Scientist: The target is a GIY-YIG domain-containing protein from Strongyloidea, with this sequence: MTMTIYEIECLACHAQYTGETGRPLSVRVNEHIASKKRESLITPLGKHRKEDHGGFDFKVKCTILAYETQTSARKALEAFWISKRNPRMNGRNEHLAITSDLMPFLSLCEL

The starting design is a 63-residue minibinder: MSLRERYRRAVSNEASMAELEEELKRKYRRDPGMRKIVVEGARIIMRFKRRMINRIEEALRSQ

Structure prediction before any mutation:
Amino acid sequence: MTMTIYEIECLACHAQYTGETGRPLSVRVNEHIASKKRESLITPLGKHRKEDHGGFDFKVKCTILAYETQTSARKALEAFWISKRNPRMNGRNEHLAITSDLMPFLSLCEL
Amino acid sequence: MSLRERYRRAVSNEASMAELEEELKRKYRRDPGMRKIVVEGARIIMRFKRRMINRIEEALRSQ
């Protein structure tokens, strides 16, 4: 399935990562898994493995959060879900400015 | 809080979101790429709020 906002959850400690992709989700998830195998410190799963699990591997679960075909809207929806879920593996946040700008909207949305 | 009070609060909050959207358009007036991303995000959240308001309106009409 393409054009998704998705969540990856570490099944060992339940830390979460939120991302978006315009490509098939399976392709993007496989990239995440490969980076975990390499223990890459610049990717969320690789960093999580090394820093939080001492290099021990872990299983993951992937869940689709939303579907959005327009790229700008999909990136904004990703930022919305990151604000709402506060996912631990998104600690280095390239979208910090977008998250800050959208926080008042989340507060006013009060569900 | 009563259904009528929830409705009034939700509509007031929606109006505040519309004002914040205009502030974001001004904030990013010289950065069209970021403006597009941020404004689209605001509009997505506002669509969720409008759906909530519509459900409250339906409930009020069935009273």

Where does it sit?

Colleague: On a largely hydrophobic, helical surface that includes the target's Leu77, Phe80, Phe105 and Leu108, flanked by acidic Asp101 and Glu110. Two binder helices cover it. Every structure and outcome we discuss is a computational prediction, not a measurement.

Scientist: How does A42L, in the second helix, compare with the start?

Colleague: It ranks lower. The binder's Ala42 rests against the target's Phe105, and with leucine there is no reliable binding pose. The space probably suits only a small side chain.

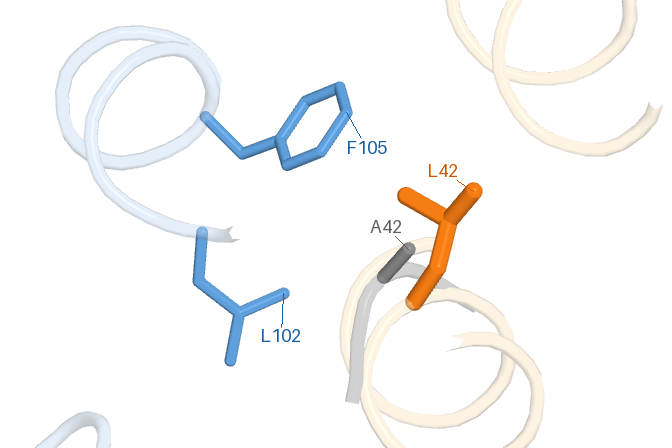
A42L near target Leu102 and Phe105, with the old side chain gray, the new one orange and target residues blue. The close-ups each come from a single predicted structure, whose polar contacts are dashed; the text goes by what most predictions agree on, which may be fewer bonds.

Scientist: What about R9H/K27R/E40R?

Colleague: That mutant underperforms in silico. Originally, Arg9 and Lys27 form salt bridges with the target's Glu110 and Asp101, while Glu40 meets its Ala73. The mutant's placement is uncertain. Disturbed charge pairing could be responsible, but no swap is isolated.

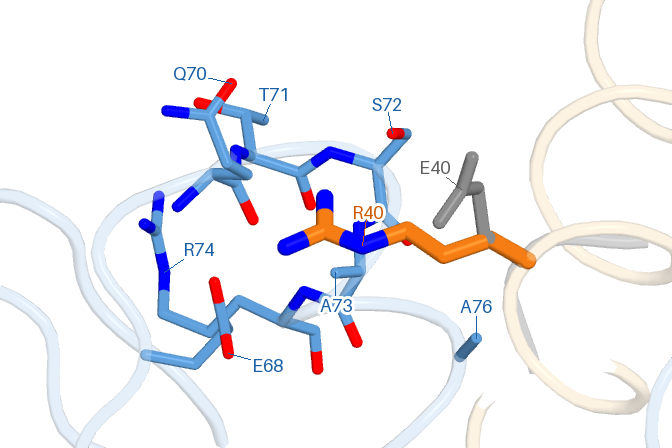
E40R laid onto the earlier pose, near target Glu68, Ala73 and Arg74.

Scientist: And I37V/E40Y/G41P?

Colleague: It ranks higher and becomes the incumbent, the design that further swaps build on. Ile37's contact with target Ile98 gives way to Val37 grazing Leu102. Tyr40 keeps the contact with target Ala73, and Pro41 settles against Ala76, which glycine only skims. Binder Phe48 also gains target Trp81, although Asn13 loses a hydrogen bond and Lys36 and Met46 lose packing. A closer hydrophobic fit may explain the combined gain.

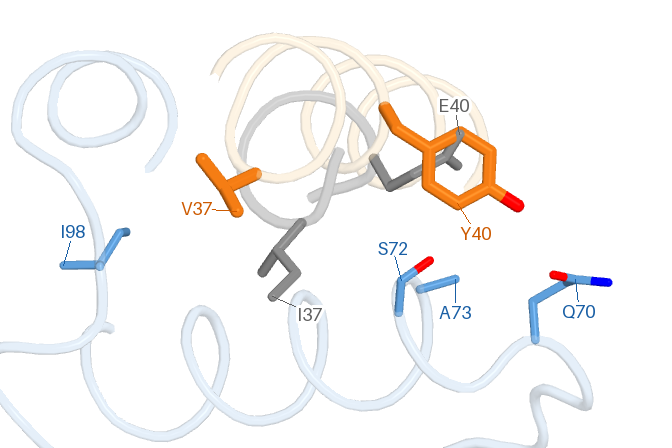
I37V/E40Y with target Gln70, Ser72, Ala73 and Ile98.

Scientist: How does Y28D/M46K fare?

Colleague: It is predicted to be severely damaging. Tyr28 hydrogen-bonds to the target's Asp101, and Met46 brushes its Phe105. No dependable complex emerges afterward. Aspartate plausibly repels Asp101, while lysine brings charge near a hydrophobic patch.

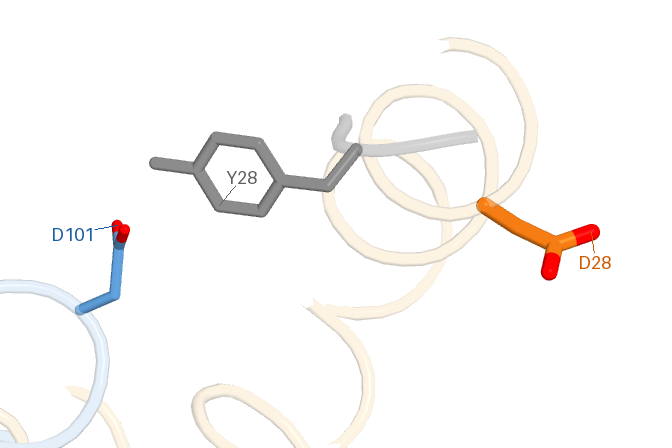
Y28D overlaid on the earlier pose, beside target Asp101.

Scientist: What does V38I do?

Colleague: It underperforms in silico. Val38 lies against the target's Asp101, and isoleucine leaves the pose unresolved. Even one extra carbon may crowd this spot.

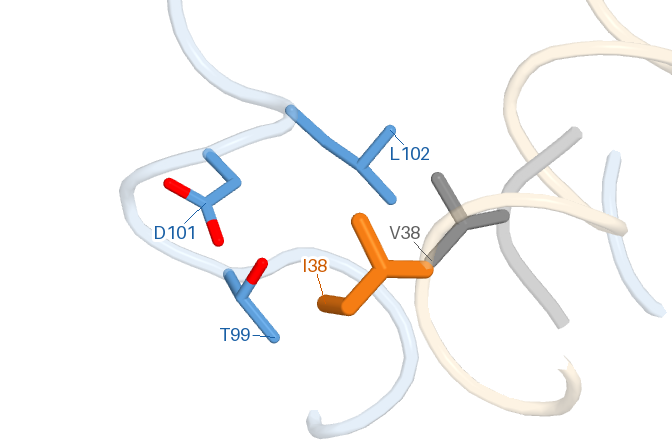
V38I with target Thr99, Asp101 and Leu102.

Scientist: And R6V/K36R?

Colleague: That pair is predicted to be advantageous and joins the incumbent. Neither old residue holds a steady contact, whereas Val6 grazes the target's Leu111 and Arg36 its Gln70, Ser72 and Ala73. Binder Asn13 and Arg51 also gain hydrogen bonds to the target backbone at Leu108 and Leu65, so the benefit may be partly indirect.

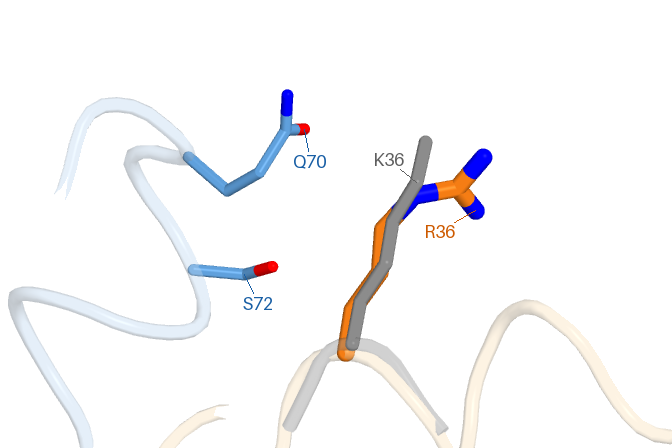
K36R near target Gln70 and Ser72, with the old binder laid onto the new pose.

Scientist: What happens with R9N/A10L/F48S?

Colleague: It ranks lower. Arg9, now against target Leu111, gives way to an asparagine with no steady partner, while Leu10 keeps alanine's contact with Leu111. Ser48 meets the target's Leu77 where Phe48 reaches Trp81 and Lys84. Binder Tyr40 gains hydrogen bonds but loses target Gln70. The lost packing may outweigh the new bonds.

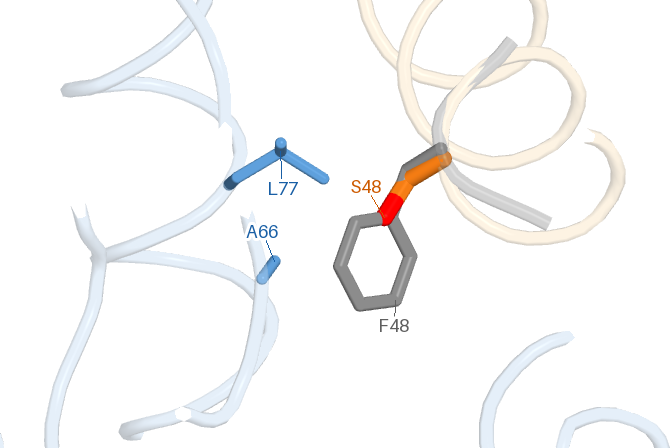
F48S near target Ala66 and Leu77, with the old binder laid onto the new pose.

Scientist: How about M46L/R51V?

Colleague: It ranks far lower. In the incumbent, Met46 skims target Phe105 and Arg51 bonds to the backbone of target Leu65. Valine's side chain cannot make that bond, but the mutant cannot be placed reliably, so the cause stays open.

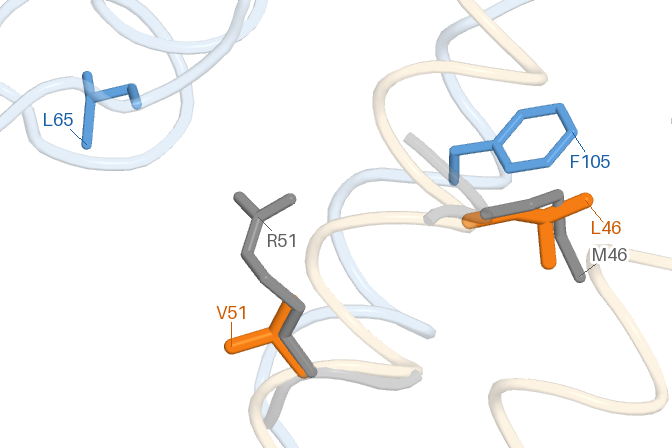
M46L/R51V overlaid on the earlier pose, with target Leu65 and Phe105.

Scientist: And N13L/L24I, in the first helix?

Colleague: The mutant underperforms badly in silico, with no trustworthy pose. Asn13 hydrogen-bonds to the backbone of target Leu108, which a leucine side chain cannot do. Leu24 fits against target Asp101 and Phe105, where isoleucine's earlier branching may be awkward. Either could matter.

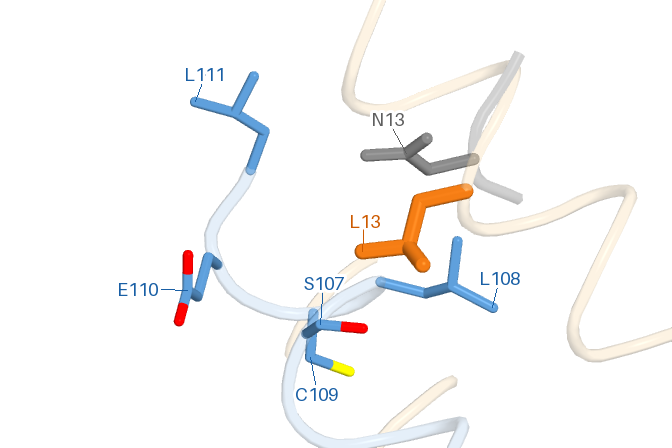
N13L laid onto the earlier pose, beside target Ser107 through Leu111.

Scientist: What comes of E21R/F48L?

Colleague: It is predicted to be strongly damaging. Position 21 only brushes target Phe105 either way. Leu48 retains the target's Trp81 but not Lys84, and binder Tyr40 and Arg51 lose their holds on Gln70 and Leu65. An aromatic ring may fill position 48 better, though these modest changes don't fully explain the drop.

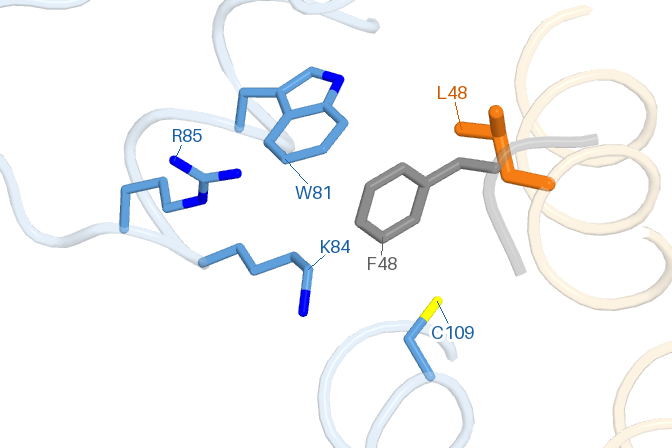
F48L with target Trp81, Lys84, Arg85 and Cys109.

Scientist: Where does V6I/R9Y/R36L land?

Colleague: It ranks much lower. Val6 and Arg9 sit by the target's Leu111, and Arg36 lightly meets its Gln70, Ser72 and Ala73. The new contacts are uncertain. Leucine may suit that rather polar edge poorly, but the other swaps could equally be responsible.

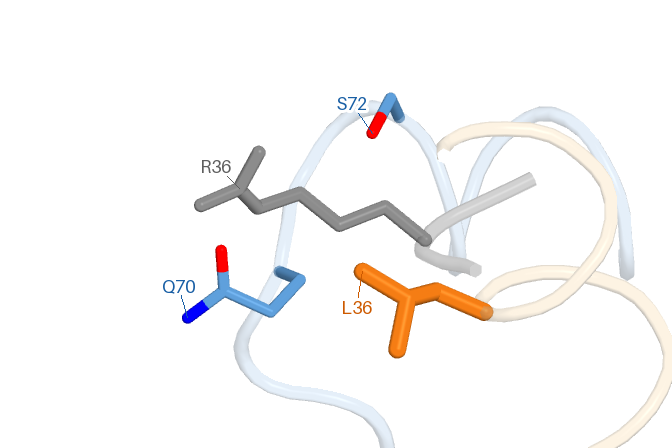
R36L overlaid on the earlier pose, near target Gln70 and Ser72.

Scientist: And P41A/A42L/I45A?

Colleague: Those swaps are predicted to be severely damaging, leaving no convincing complex. Pro41 nestles among the target's Ala73, Ala76 and Leu77, and Ile45 among its Leu77, Phe80 and Phe105. Alanines probably leave gaps, while A42L, facing Phe105, is already unfavorable alone.

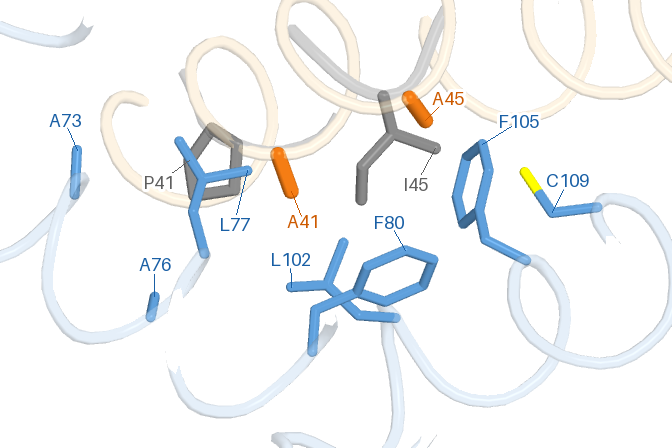
P41A/I45A laid onto the earlier pose, near target Ala73, Leu77, Phe80 and Phe105.

Scientist: What does I44N do?

Colleague: It outperforms the incumbent by a wide margin in silico and replaces it. Like isoleucine, Asn44 lies against the target's Leu77, but it adds a hydrogen bond to the backbone of Tyr67, in a strand. An amide seems well suited to that boundary between hydrophobic surface and polar backbone. Binder Arg36 and Phe48 gain packing with target Gln70 and Cys109. Arg51 loses its bond to target Leu65, suggesting that bond is dispensable.

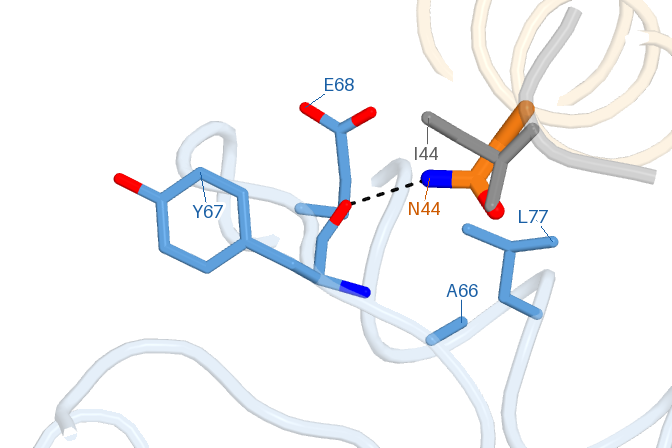
I44N with target Ala66, Tyr67, Glu68 and Leu77.

Scientist: How does A10W/N44L/M52I fare?

Colleague: It ranks far lower, and its pose is unresolved. Leucine cannot keep Asn44's bond to target Tyr67, a likely cost. However, Ala10 and Met52 both adjoin target Leu111, where added bulk or branching could also interfere.

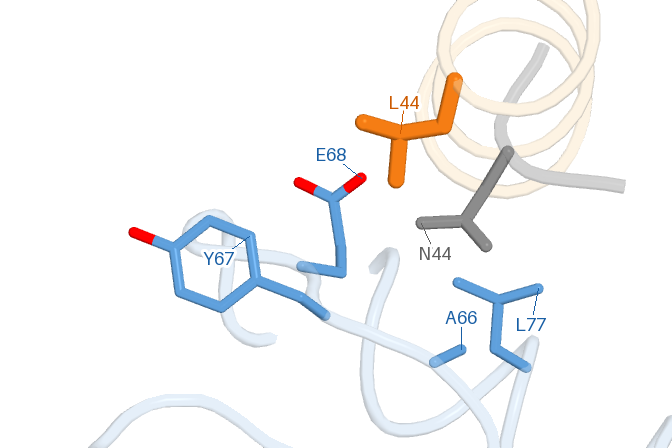
N44L overlaid on the earlier pose, near target Tyr67 and Leu77.

Scientist: What about M17W/L20M/R36H?

Colleague: That combination underperforms heavily in silico. Met17 fits among the target's Phe105, Leu108 and Cys109, Leu20 meets Phe105, and Arg36 meets Gln70. The mutant has no reliable placement. Rigid tryptophan may overfill a space that flexible methionine accommodates, though its effect isn't isolated.

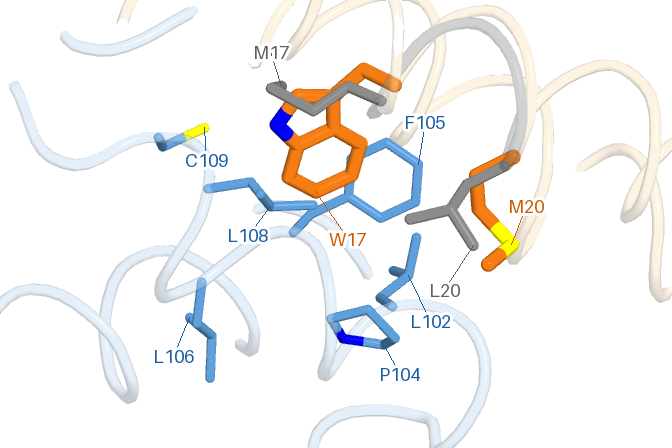
M17W/L20M laid onto the earlier pose, near target Phe105, Leu108 and Cys109.

Scientist: And L20I/A42V/M46W?

Colleague: It is predicted to be highly damaging. Leu20, Ala42 and, more loosely, Met46 surround the target's Phe105. The new arrangement is uncertain, but extra branching and bulk plausibly squeeze the space for that ring.

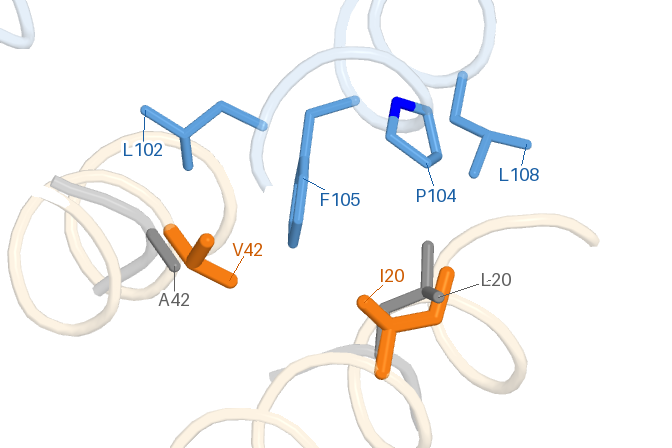
L20I/A42V overlaid on the earlier pose, with target Leu102, Pro104, Phe105 and Leu108.

Scientist: Which design is best overall?

Colleague: The one carrying R6V/K36R/I37V/E40Y/G41P/I44N, which ranks far higher than the start and has a confidently predicted interface: MSLREVYRRAVSNEASMAELEEELKRKYRRDPGMRRVVVYPARNIMRFKRRMINRIEEALRSQ

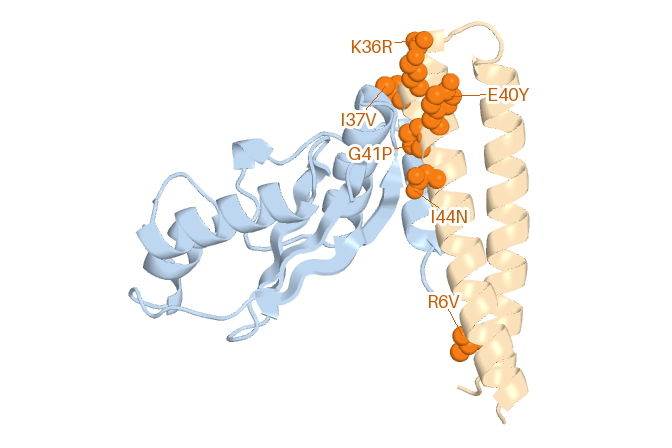
The whole final complex, with the target pale blue, the binder pale orange and side chains that differ from the start as orange spheres.

Scientist: So what does this target want from a binder?

Colleague: The predictions favor a fitted hydrophobic cradle for the target's Phe105, made of the binder's Met17, Leu20, Leu24, Ile45 and a small Ala42. Nearby, they favor compact Val38 and Pro41, Tyr40 against target Ala73, and aromatic Phe48 against target Trp81. Polar partners belong at the rim: Lys27 and Tyr28 for target Asp101, Asn13 and Lys49 by target Leu108, and especially Asn44 for the backbone of target Tyr67.

They disfavor extra bulk around the target's Phe105, negative charge facing its Asp101, and smaller side chains at binder positions 45 and 48. The evidence is clearest at binder positions 38, 42 and 44, where single swaps isolate the effect. The rest is inferred from combined swaps and modelled contacts.